Side-chain swaps in a nanobody designed against a MipA/OmpV family protein

The target is a MipA/OmpV family protein from Rhabdonatronobacter sediminivivens, possibly a single domain of it: MALAESPRLAFGLGPQAVIAPSYPGADSYTARPGAIFQLQNLRLGGVTLSESDGWFDRDGTGFRGSLRVLSARKASDNPELQGLEDLSTALELGGGIYHKTREFQIYLDLRHGVTGHRGWVGEAGIDMFLRPVDGLTLAAGPRVGFADGGYMRQYFGVTGAESADSGLAAFTPGSGFHSAGVGLRAVYELNQDWAILGSVGYDRLIGDAGRSPIARQGSRDQFSVTLGVARVLRLH

The starting nanobody, numbered sequentially along its chain, is: QVQLQESGGGLVQAGGSLRLSCAASGSTISNKRMTWYRQAPGKQREWVATMYKKDDIDYASSVEGRFTLSRDNAKNTVYLQMNSLKPEDTAVYYCNLAVGRTLYWGQGTQVTVSS

Nothing here comes from a binding measurement; every structure and effect is a prediction.

The first mutant carries A98L in CDR3, a predicted winner over the starting design. A98 makes no steady contact, whereas leucine reaches target E80, and that added packing probably explains the gain. Elsewhere, binder R33 gains a hydrogen bond to target Q217, and binder Y37 stops packing against target S163. This mutant becomes the reference, the best design so far.

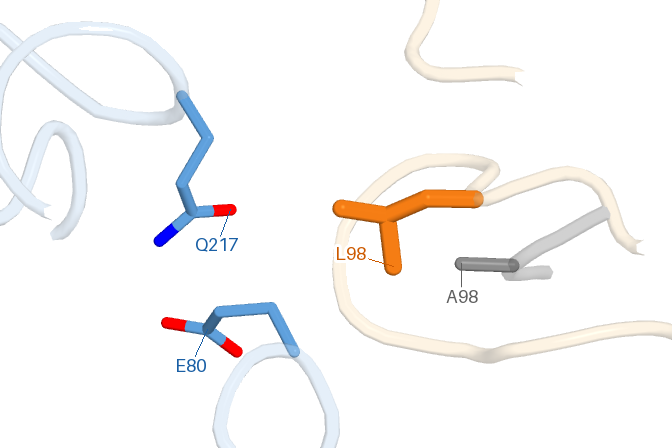
A98L is shown with target E80 and Q217, with the old side chain gray, the new one orange and target residues blue. In every panel, a dashed line is a polar contact in that particular model; the text counts only contacts that most of the models share.

D56Y with R101I gives a much worse predicted binder than the reference. Binder D56, in CDR2, forms a salt bridge with target R216, while binder R101, in CDR3, hydrogen-bonds to the backbone of target D77 and rests on P79. The mutant cannot be placed reliably on the target. Losing either polar interaction could be responsible, and both swaps are dropped.

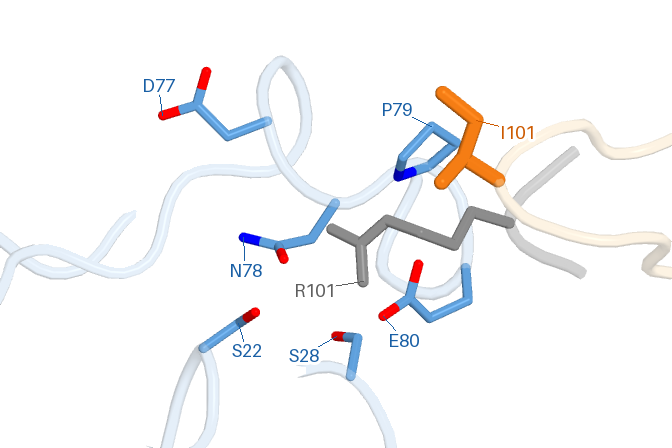
R101I is overlaid on the earlier design's pose, beside target S22, S28 and D77 to E80.

What T35Y and D56W produce together is much weaker predicted binding. In CDR1, T35 lies against target G167; tyrosine keeps that contact, adds S166 and hydrogen-bonds to the A164 backbone. W56 meets target R216 without the salt bridge. Binder Y37 also loses its hold on target G167, and binder Y52 its packing on target P213. Crowding or the missing charge may be to blame, and neither swap is kept.

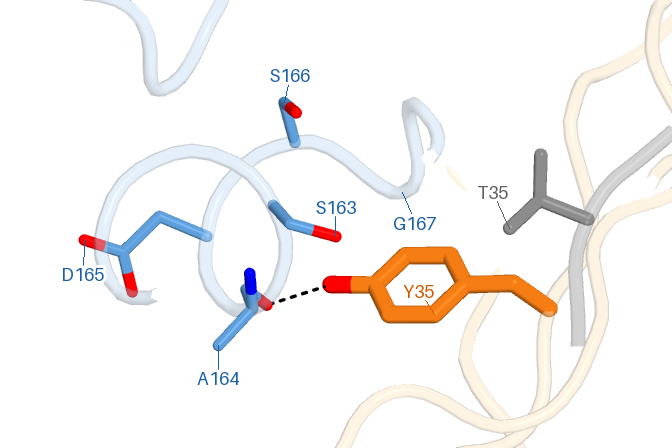
T35Y is shown with target S163 to G167.

Y52P with R101Y is a predicted loser by a wide margin. Binder Y52, in CDR2, hydrogen-bonds to the backbone of target A169 and lies against P213, R216 and Q217, while binder R101 engages target D77 and P79. No dependable complex emerges for the mutant. Proline has little reach and restricts the backbone, so it may distort CDR2. The reference stands.

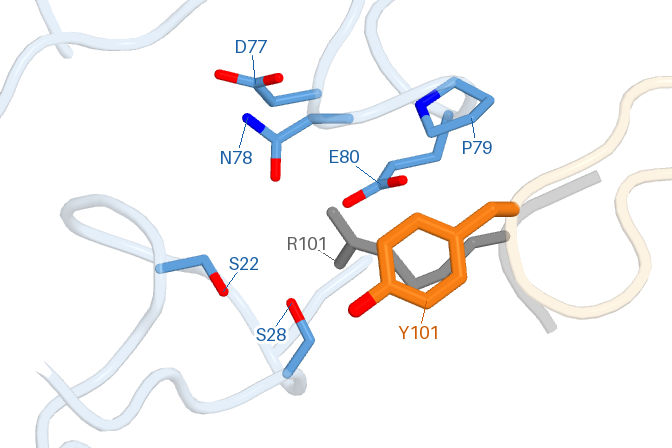
R101Y is overlaid on the earlier design's pose, beside target S22, S28 and D77 to E80.

Y52L with R101Y gives a better predicted binder. L52 retains packing against target R216 and Q217 but gives up P213 and the A169 hydrogen bond. Y101 stays on target P79, adds packing on S76 and bonds to the backbone of S76 instead of D77. Binder R45 loses a salt bridge to target D165, and binder Y37 and L103 lose packing on target G167 and Q82, respectively. Only position 52 differs from the previous mutant, which implicates proline in that setback, but neither swap can take sole credit for this gain. Both enter the reference.

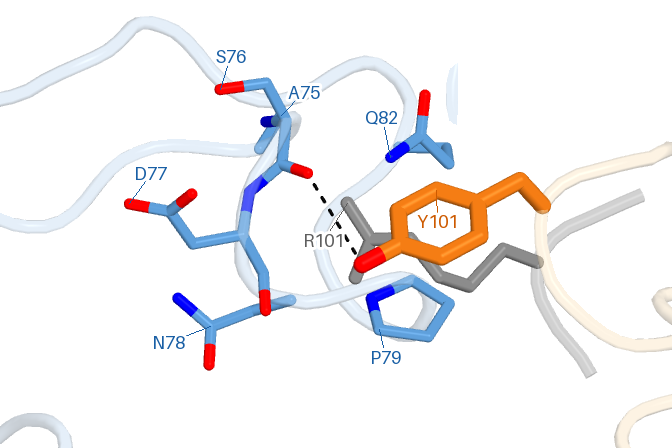
R101Y is shown with target A75 to P79 and Q82, with the old binder overlaid on the new pose.

I57T, in CDR2, leaves predicted binding essentially unaltered. I57 only grazes target R216, and T57 hydrogen-bonds to it through the binder's main chain. The side chain itself probably contributes little to the interface, and isoleucine stays.

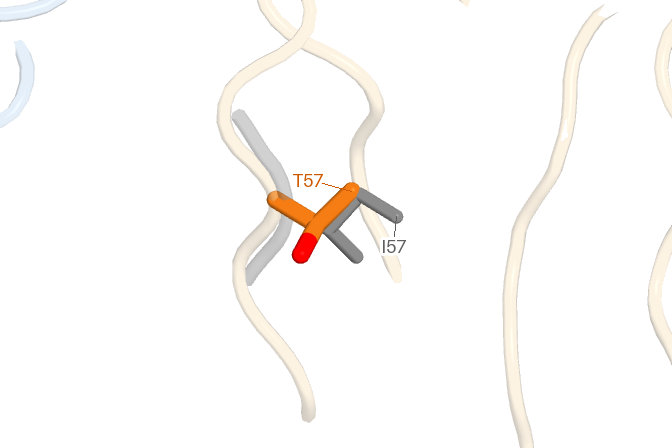
I57T is shown with no target residue near enough to draw.

R33I, in CDR1, is predicted to be a heavy loser. R33 hydrogen-bonds to target Q217 and the backbones of E80 and S166, and lies against L168. With isoleucine, the model finds no convincing placement. A short nonpolar side chain cannot link these separate target segments through hydrogen bonds, which likely explains the loss. Arginine is retained.

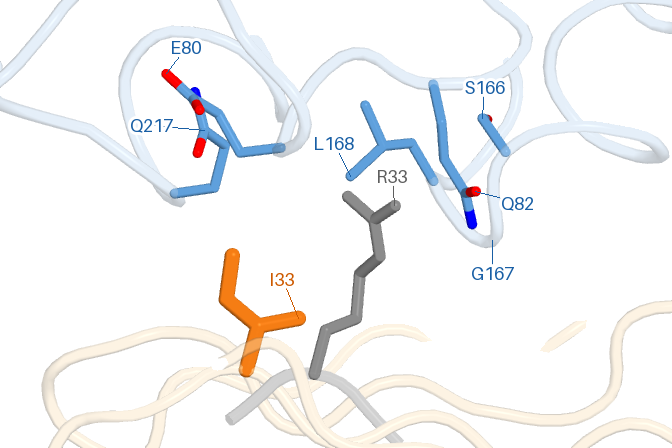
R33I is shown with target E80, Q82, S166 to L168 and Q217.

T50L, in CDR2, gives a worse predicted binder. The threonine hydrogen bond to the backbone of target G167 gives way to leucine packing against L168 and A169. Binder R33 and Y37 gain some packing, while binder D58 loses its contact with target A169. The extra packing apparently does not make up for a well-placed hydroxyl, and T50 stays.

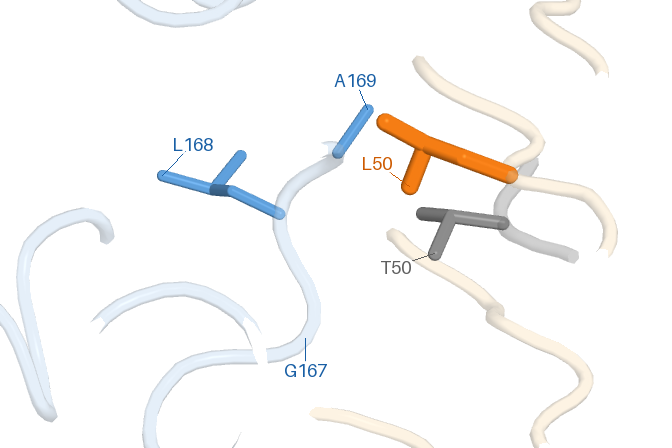
T50L is shown with target G167, L168 and A169.

What D58T produces is much weaker modelled binding. D58, in CDR2, forms a salt bridge with target R216 and sits against A169, whereas threonine hardly reaches either. Binder Y37 recovers packing on target G167, and binder R45 its salt bridge with target D165, without rescuing the mutant. A negative charge facing R216 therefore seems important, and the swap is discarded.

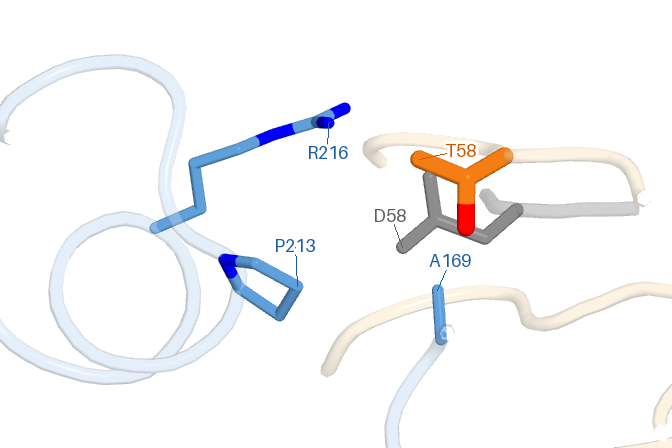
D58T is shown with target A169, P213 and R216.

L98F is a predicted loser against the reference. At this stage L98 only brushes target P79 and E80, while phenylalanine packs against both and against Q82. These fuller contacts do not explain the decline. Leucine is kept.

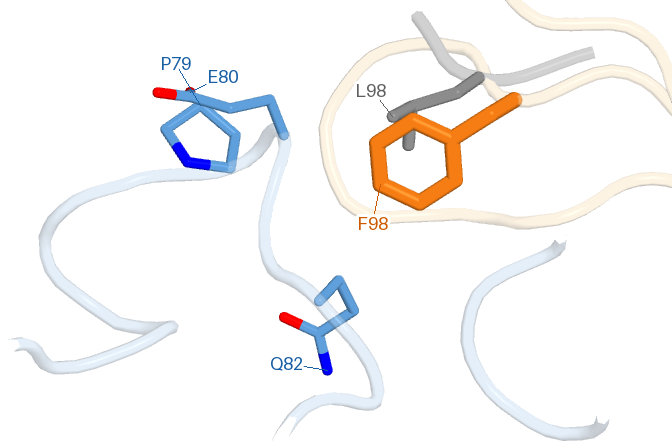
L98F is shown with target P79, E80 and Q82.

L52Q gives a much worse predicted binder. Leucine lies against target R216 and Q217, but glutamine keeps only Q217, and binder R33 loses its hydrogen bond to that residue. A polar amide probably suits the aliphatic stems of these target side chains less well than leucine does. The reference is unchanged.

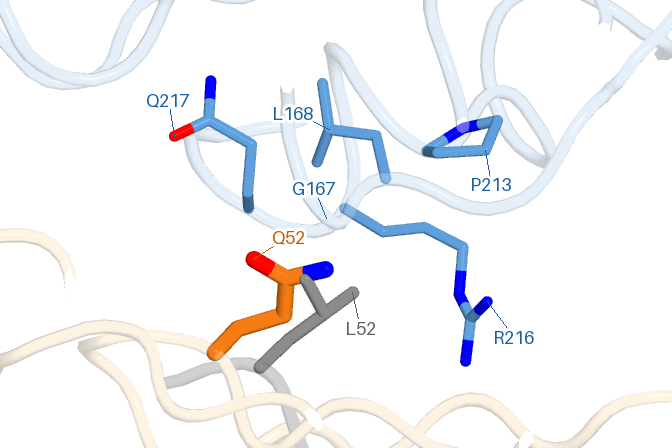
L52Q is shown with target G167, L168, P213, R216 and Q217.

I57W produces weaker predicted binding. Isoleucine and tryptophan both make only marginal contact with target R216, so the contacts offer no explanation. The large ring might disturb CDR2 in a way that threonine does not. I57 remains.

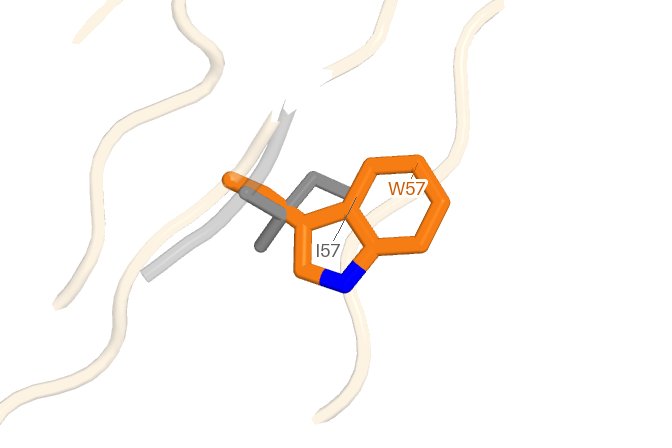
I57W is shown with no target residue near enough to draw.

L103F, in CDR3, is a predicted winner by a wide margin. L103 scarcely meets target D165, whereas phenylalanine settles against Q82 and S166. Binder L98 now also packs against target Q82. The broad, flat ring plausibly fills space between two target segments that leucine leaves open. This mutant becomes the reference.

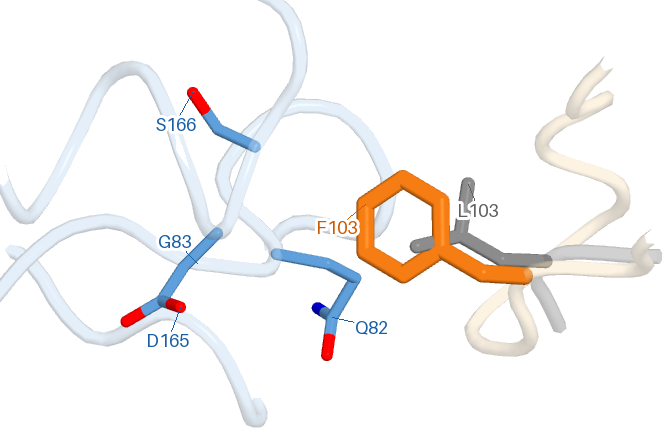
L103F is shown with target Q82, G83, D165 and S166.

T35S brings no appreciable change in predicted binding. Threonine rests on target G167, and serine, a methyl group smaller, only skims it. That packing appears to matter little, and the reference keeps T35.

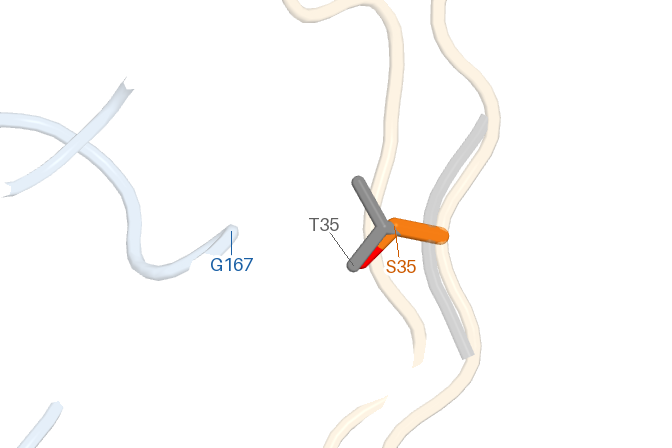
T35S is shown with target G167.

What L52I and L98W produce together is much weaker predicted binding. I52 contacts target R216 and Q217 as leucine does. W98 leaves target Q82 for packing on P79 and a hydrogen bond to its backbone. The main chain of binder Y101 gains a hydrogen bond to target Q82, but binder W47 loses one to target G167, and binder K54 loses its salt bridge with target D27 and its packing on Q217. An oversized residue at 98 would be consistent with L98F, although branching at 52 may also contribute. Neither swap is kept.

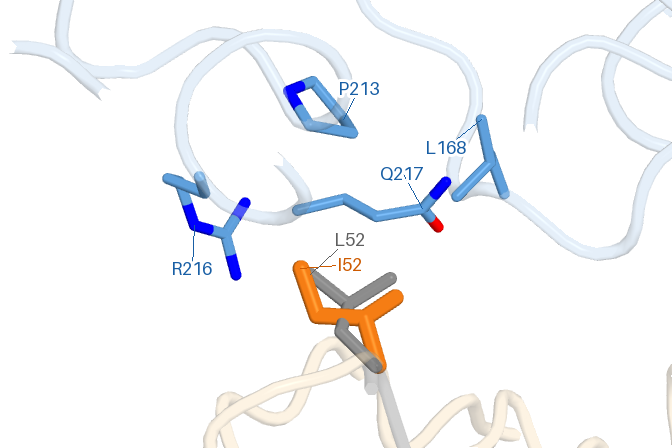
L52I is shown with target L168, P213, R216 and Q217.

The best design overall carries Y52L, A98L, R101Y and L103F. Its interface is modelled with confidence, and it is predicted to bind far better than the starting nanobody.

Its sequence is: QVQLQESGGGLVQAGGSLRLSCAASGSTISNKRMTWYRQAPGKQREWVATMLKKDDIDYASSVEGRFTLSRDNAKNTVYLQMNSLKPEDTAVYYCNLLVGYTFYWGQGTQVTVSS

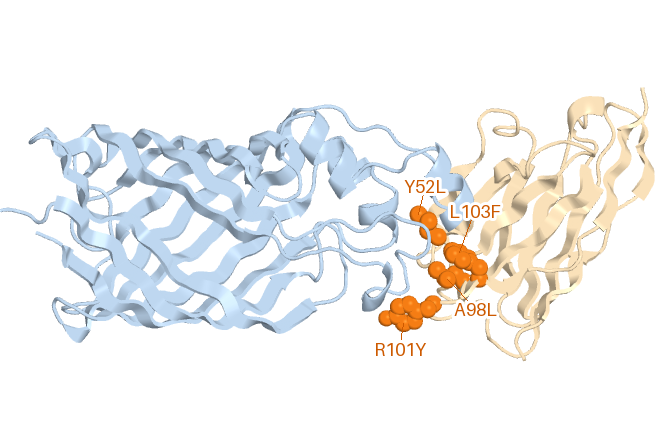
The final complex is shown with the target pale blue, the binder pale orange and the side chains that differ from the start as orange spheres.

For this target, the predictions favor a binder that offers hydrogen bonds to the exposed backbone around target G167 and matches the nearby charges. Binder R33 supplies a long donor linking target E80, S166 and Q217, while binder T50 and the unvaried framework residues Y37 and W47 bond to the target G167 backbone. Acidic binder D56 and D58 pair with target R216, although only D58 is tested alone. Binder K53 and K54, also unvaried, pair with target D27.

Around these polar contacts, the predictions favor packing residues of the right size on the binder: phenylalanine at 103, leucine at 98, and leucine at 52 together with tyrosine at 101. Position 35 accepts threonine or serine, and position 57 isoleucine or threonine. The changes to avoid are nonpolar replacements for R33 or T50, loss of the charge at 58, proline or glutamine at 52, and large rings at 57 or 98. Aromatic residues at 35 or 56 and isoleucine at 52 or 101 are also suspect, though only on the evidence of paired swaps.